The binder covers a surface of bacterial xylose isomerase made of one face of a helix and the exposed edges of nearby strands. It is a 63-residue minibinder that lays its first strand along those edges and sets a helix and a second strand against the target's helix.

Target sequence: MGRREGYETLLNTDLRQEREQIGRFMQMVVEHKHKIGFQGTLLIEPKPQEPTKHQYDYDVATVYGFLKQFGLEKEIKVNIEANHATLAGHSFHHEIATAIALGIFGSVDANRAIHS

Starting binder: DPDRRVIRLKIRIAIPDPNDEAARRAARRFARDLLEFAAEANDDDIVIDLDIDITFEDDDLLQ

Backbone model:
Amino acid sequence: MGRREGYETLLNTDLRQEREQIGRFMQMVVEHKHKIGFQGTLLIEPKPQEPTKHQYDYDVATVYGFLKQFGLEKEIKVNIEANHATLAGHSFHHEIATAIALGIFGSVDANRAIHS
Amino acid sequence: DPDRRVIRLKIRIAIPDPNDEAARRAARRFARDLLEFAAEANDDDIVIDLDIDITFEDDDLLQ
């Protein structure tokens, strides 16, 4: 969740406008899910640098701040990938424990995609 | 358009039973609805580039 095109400064960025646009969209998604009775779980995967730096879903705590701002914290959960947690400066365990503590734990992806 | 900002958003949709064909069809339909909502949410300043990943438990559908 964040700029697709890379930028090194925030001079051409309006974080309030960008967050509000995505927040409104995510509220419409949740409203529609309930309207049509869709039973799936909606997940965001925290990632600090994909596709670019300064992502709005940098880590679990950052996602929670976004979800709470728009009243989505009971509807949208996180999928935690170990590589992204490490890149954000956390351990995999830290991000899982944070998501559980905040009530937004959804699922995990193991490092390096284990195929069986 | 050099002033147009593109925001990449990835949403994962997880369904509880990968063998439930009705749930799989519902997830695909829901994903199409979300793409339409993203187009409606666009304005002159911000475009949402929506990527939807539907996850099936025990799903090796790389075929």

All structures here are computed, and every change in binding is a model's prediction rather than a measurement. Each round edits the binder and compares the result with the parent, the best design up to that point.

## Round 1: first strand and helix

With R12K, I13L, A14L and A41L, the binder is predicted to bind better, and this design becomes the parent. On the first strand, K12 keeps the salt bridge to target E45 but gives up the one to D109, while L13 stays against target F38. Both replaced alanines gain reach: L14 lies on target T41 and L43, and helical L41 extends beyond target F25 to R24 and M28. Extra nonpolar burial is a plausible cause, though no edit is tested alone.

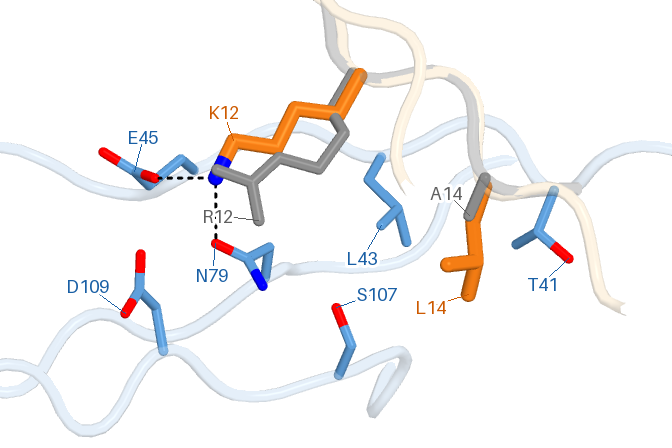
R12K and A14L near target T41, L43, E45 and D109, with old side chains gray, new ones orange and target residues blue. These views use one predicted model apiece and draw its polar contacts as dashes; a bond that most other predictions lack is treated as absent in the text.

## Round 2: positions 8, 37 and 48

R8K, F37Q and I48E weaken predicted binding. K8 preserves the arginine's contacts. On the binder's helix, however, Q37 retains only target H32, letting go of F25 and M28, and on the second strand E48 abandons target Q21, I22 and F25. Polar groups probably make poor partners for this largely greasy stretch.

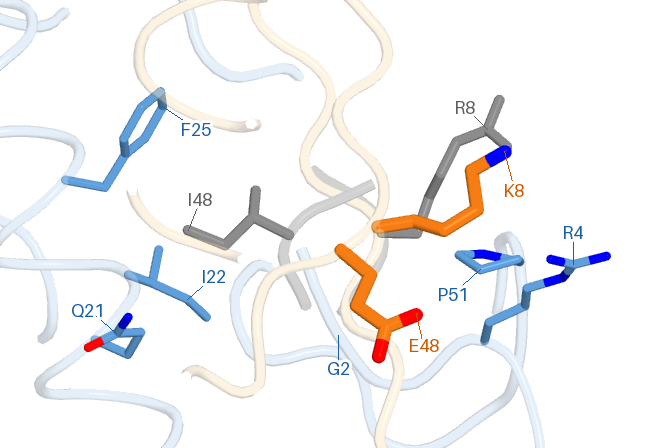
R8K and I48E with target R4, Q21, I22 and F25.

## Round 3: around the helix

The variant carrying L14S, A27F, F30L and D43S is predicted to bind much worse. In the parent, the ring of F30 sits among target V29, H32, K33, F38 and L42; leucine reaches just I36 and F38. The bulky F27 only grazes target F38, and S14 loses target L43. Loop position 43 is marginal either way. Losing the ring may matter most, but the edits cannot be separated.

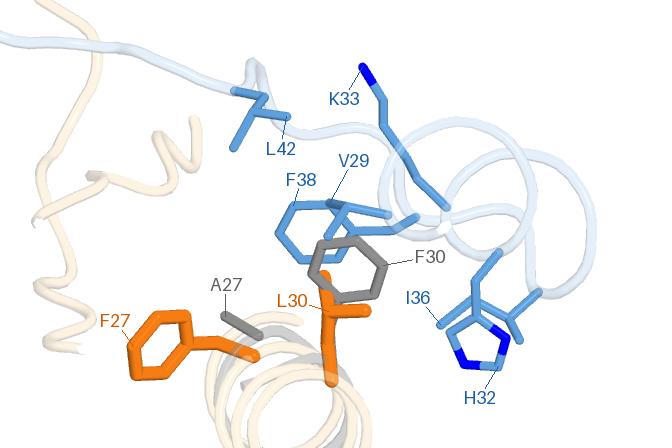
F30L and A27F beside target V29, H32, K33 and F38.

## Round 4: positions 13, 30 and 60

Predicted binding is essentially unchanged by L13I, F30Y and D60P, so the parent stays. Tyrosine occupies much the same site as phenylalanine and adds a hydrogen bond to the backbone of target V29. I13 still meets target F38, and position 60 remains off the interface. Alongside round 3, this suggests that position 30 favors an aromatic ring.

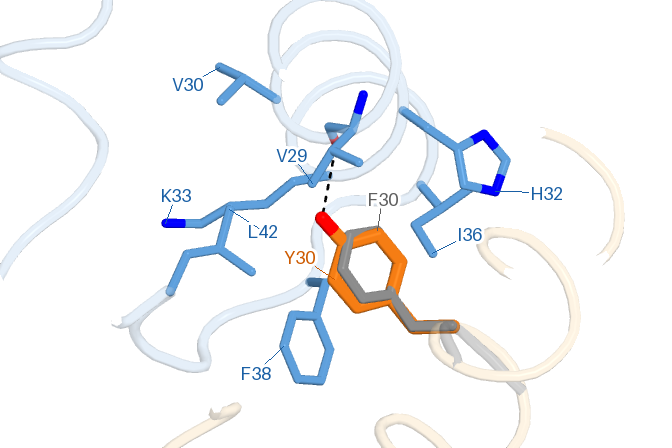
F30Y among target V29, H32, K33, I36 and F38.

## Round 5: both strands

L9R, I11L and I46A make predicted binding far weaker. R9 finds a salt bridge with target D57 and touches I22, but leaves M1 and F25. L11 keeps target M26 without F25, and A46 is too short to cover target Q17, E18 and Q21 as isoleucine does. The new ion pair apparently cannot repay the lost packing.

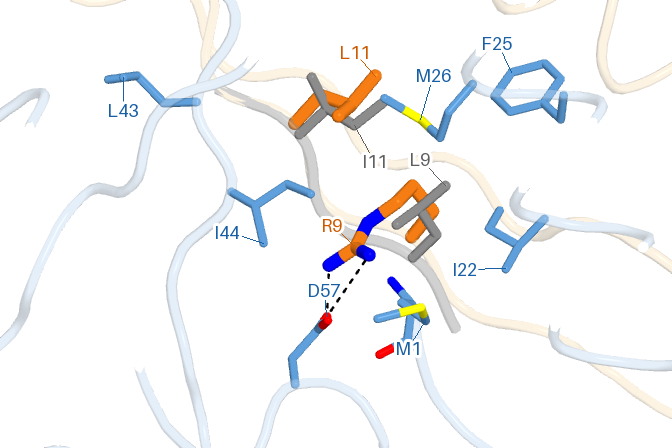
L9R and I11L near target M1, F25, M26 and D57.

## Round 6: first strand and helix

Combining I11L, I15V, A22G and L34A leaves predicted binding about level, and the edits are not kept. L11 again rests on target M26, so it is unlikely to explain round 5 by itself. V15 loosens its hold on target F38 and A34 on V29, while position 22 has no lasting contact. Binder F37 now reaches target V29, perhaps compensating.

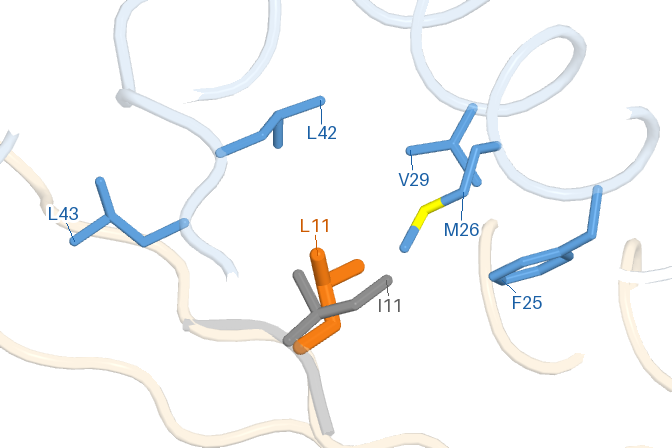
I11L beside target F25, M26 and L42.

## Round 7: positions 3, 11 and 37

D3N, I11L and F37I give a design that is predicted to bind better, and it takes over as the parent. Loop residue N3 stays clear of the target, L11 lies on target M26, and I37 covers the same target residues as the ring it replaces: F25, M28 and H32. Binder F30 also picks up target I36. These small changes do not clearly explain the gain, but position 37 evidently need not be aromatic.

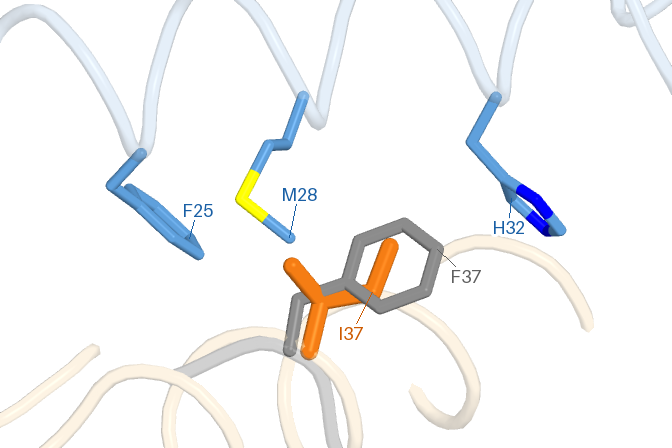
F37I against target F25, M28 and H32.

## Round 8: helix and second strand

Predicted binding is weaker with A27V, I37Q and I46L. V27 keeps target F38, and L46 keeps Q17, E18 and Q21. As in round 2, Q37 holds only target H32, and here binder L13 also slips off target F38. The repeated loss of target F25 and M28 points toward a need for a nonpolar residue at 37.

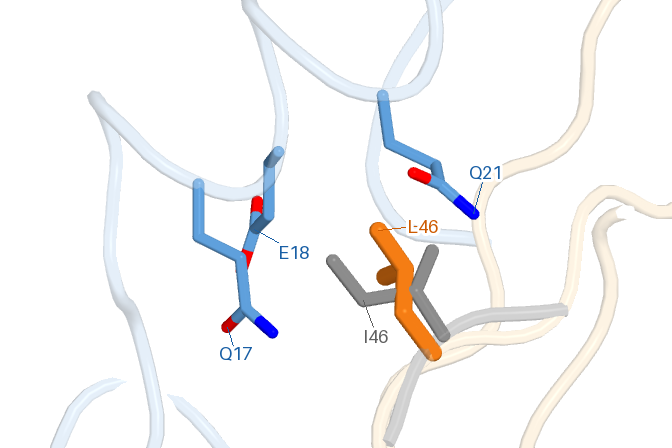
I46L next to target Q17, E18 and Q21.

## Round 9: positions 41, 48 and the tail

After L41A, I48K, L61N and Q63L, the binder is predicted to bind worse. A41 loses target R24 and M28 and only brushes F25. K48 also leaves that ring, making just a backbone hydrogen bond to target Q21. In the tail, L63 releases target F105 and G106, and position 61 stays free. Binder K10 gains salt bridges to target E45 and E50, which seem insufficient to offset uncovering the helix.

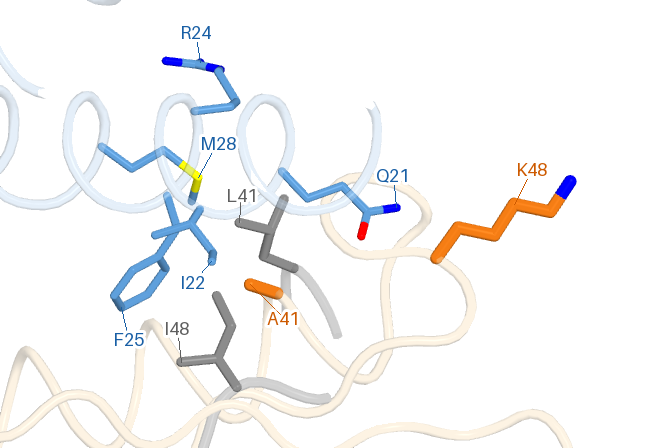
L41A and I48K with target Q21, R24, F25 and M28.

## Round 10: the N-terminal region

N3I, L11E and L13M bring much weaker predicted binding. M13 maintains contact with target F38, and I3 skims target N12. E11 makes only glancing contact with target M26, L42 and L43. A carboxylate is costly to strip of water and has no charged partner among these residues, making it the likeliest cause.

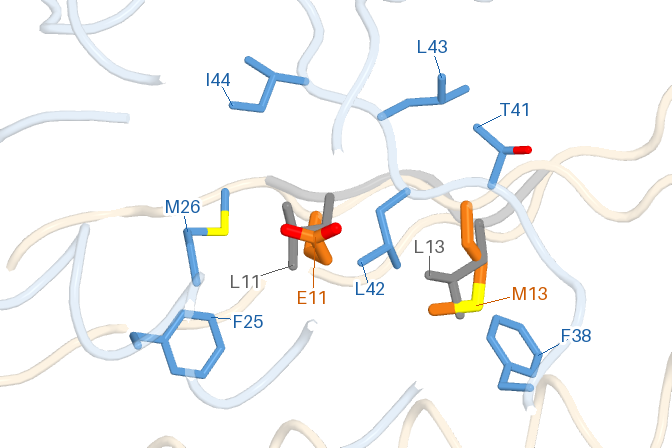
L11E and L13M near target M26, F38, L42 and L43.

## Round 11: second strand and tail

The design with D49P, D53S, L61S and Q63N is predicted to bind worse. P49 forfeits the salt bridge to target R4, and proline, lacking a backbone NH, often disturbs a strand. N63 leaves target F105 and G106; positions 53 and 61 are unengaged before and after. The binder also settles somewhat differently, with R5 losing target Q17 and E18, so the cause is hard to locate.

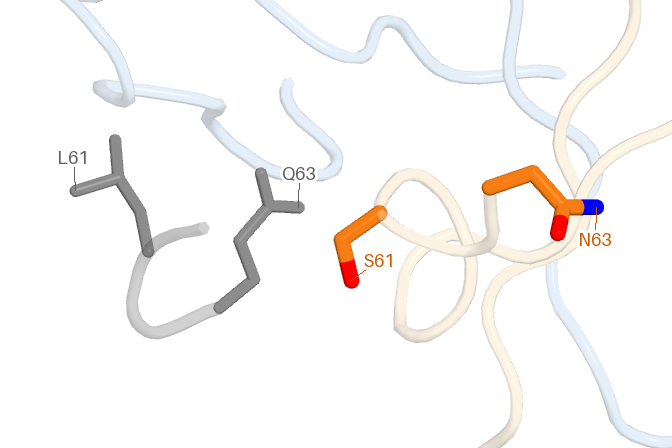
Q63N and L61S, with the old binder overlaid on the new pose and no target residue near enough to draw.

## Round 12: positions 11, 30 and loops

Predicted binding is far weaker for L11A, F30L, D43N and D60N. A11 no longer reaches target M26, and L30 again keeps only target I36 and F38. The two aspartates have little contact to lose. Shrinking the side chains at 11 and 30 probably leaves gaps in the middle of the interface.

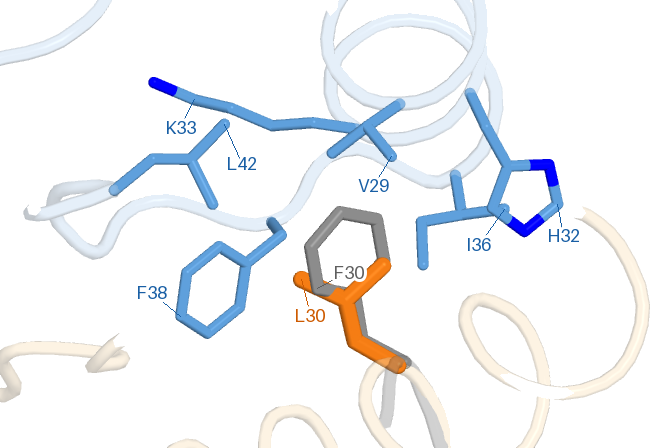
F30L among target V29, H32, K33, I36, F38 and L42.

## Round 13: the two ends

With R5S, L61A and Q63M, the binder is predicted to bind about as well as the parent, which is retained. Serine replaces the arginine's salt bridge to target E18 with a hydrogen bond and drops R3 and Q17. M63 leaves target F105 and G106, and A61 stays free. Both the ion pair and the tail contact appear dispensable, so the tail probably does not explain rounds 9 and 11.

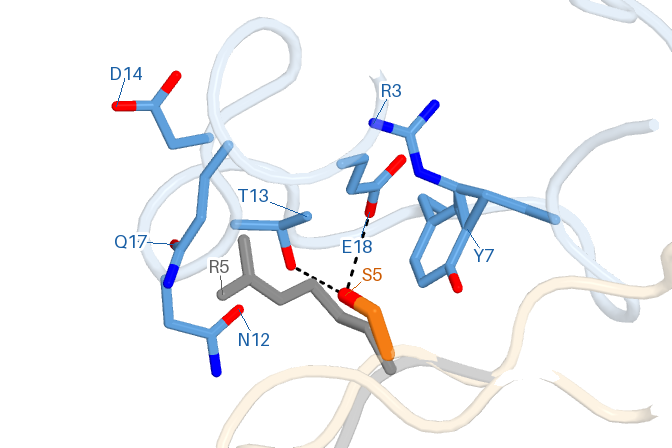
R5S near target R3, Q17 and E18.

## Round 14: helix and second strand

A27I, I37D, I46F and L50F yield a variant predicted to bind much worse. D37 retains only target M28, placing a charge where isoleucine covered F25. F46, despite its size, keeps only target Q21. I27 and F50 preserve their contacts with target F38 and F25, respectively. The result fits the nonpolar preference at 37, though crowding by the larger side chains may contribute.

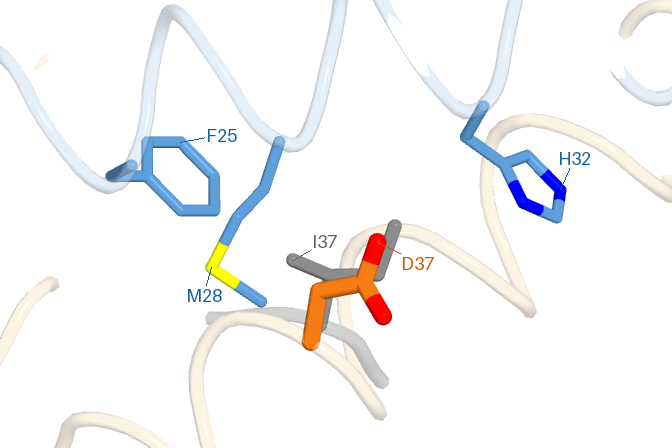
I37D beside target F25, M28 and H32.

## Round 15: first strand and tail

R5Q, I7V, R8L and Q63Y lead to weaker predicted binding. Q5 trades its salt bridge for additional contacts with target T13 and D14, and Y63 is disengaged. The shorter V7 loses target G2 and R3, while L8 keeps its backbone hydrogen bond to G2 but not to M1. Given round 13, looser strand pairing is a likelier explanation than the edits at 5 and 63.

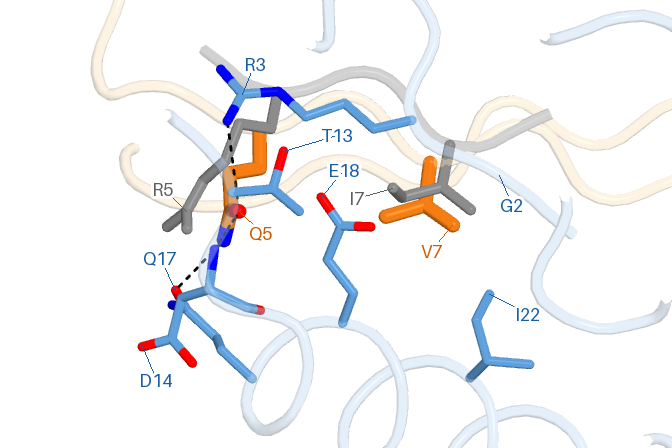
R5Q and I7V with target G2, R3, D14, Q17 and E18.

## Round 16: positions 13, 30, 38 and 50

The binder is predicted to bind far worse with L13Q, F30A, A38F and L50I. A30 keeps only target F38 from the ring's broad site, and Q13 still touches that residue. The binder's new F38 adds target V29 to its F25 contact, but I50 leaves F25. The binder adopts a different pose, so individual contacts are uncertain guides; removing the ring at 30 is one plausible trigger.

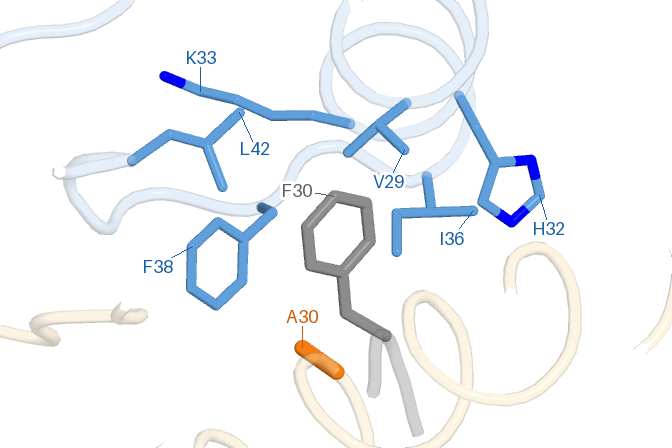
F30A with target V29, H32, K33, I36 and F38.

## Round 17: first strand and loops

R5D, L9I, D43Q and D60L weaken predicted binding. D5 pairs with target R3 but sits close to the like-charged E18. I9 keeps target M1 and F25, Q43 is off the interface, and L60 gains target V108. Binder R8 loses its backbone bond to target M1. Since neutral serine is tolerated at 5, repulsion may contribute here.

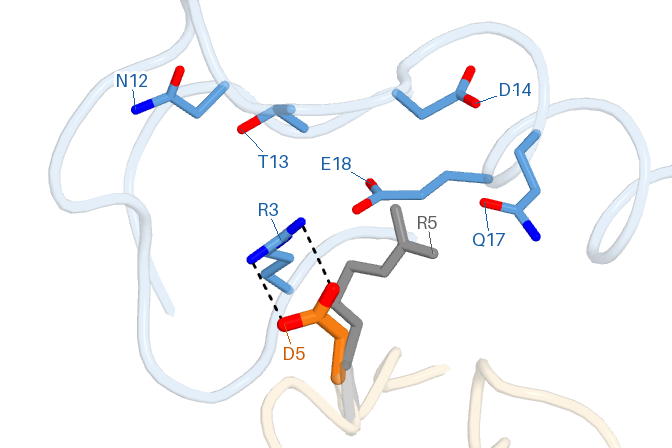
R5D near target R3, Q17 and E18.

## Round 18: positions 2, 11 and 38

With P2E, L11D and A38S, predicted binding is much weaker. Position 2 has no contact in either form, and S38 still meets target F25. D11 gives up firm contact with target M26 and merely skirts F25, L43 and I44. As in round 10, an acid in this nonpolar site probably carries a heavy penalty.

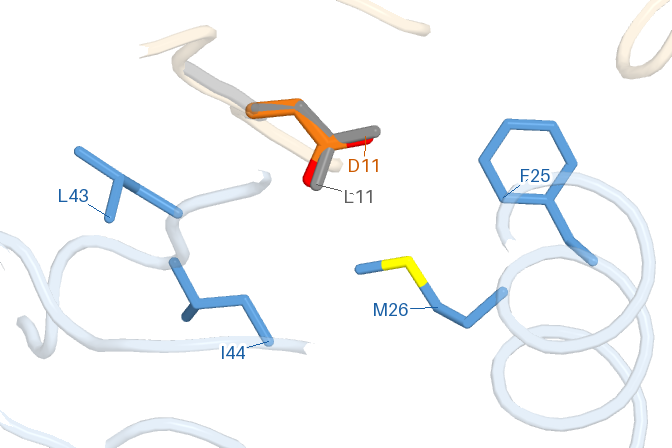
L11D near target F25, M26, L43 and I44.

## What the target favors

The best design overall comes from round 7 and is predicted to bind better than the start. It carries R12K, I13L, A14L and A41L together with D3N, I11L and F37I.

Final binder: DPNRRVIRLKLKLLIPDPNDEAARRAARRFARDLLEIAAELNDDDIVIDLDIDITFEDDDLLQ

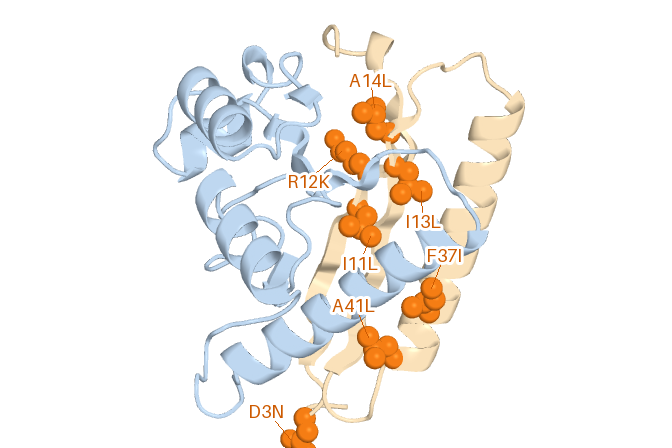
The final complex, with the target pale blue, the binder pale orange and side chains that differ from the start as orange spheres.

The predictions favor a first strand that pairs by backbone hydrogen bonds with target M1, G2, R4, T41 and L43, backed by a continuous nonpolar face. Because edits come in groups, preferences at single positions remain inferences.

Binder position 30 appears to need phenylalanine or tyrosine for the site around target H32, K33 and F38. Position 11 favors leucine or isoleucine against target M26, and position 37 isoleucine or phenylalanine over target F25 and M28. Binder L9, L41, I48 and L50 complete the cover of F25, with I7 and I46 further along the target's helix and L14 on the neighboring strand. K12 supplies a positive partner for target E45, while position 5 and the tail allow more freedom.

The predictions disfavor acids or alanine at binder position 11, nonaromatic residues at 30, polar or charged groups at 9, 37 and 48, and trimming 41 or 46 to alanine. Proline at 49 and an acid at 5 are also suspect. In these models, new salt bridges do not make up for lost nonpolar packing.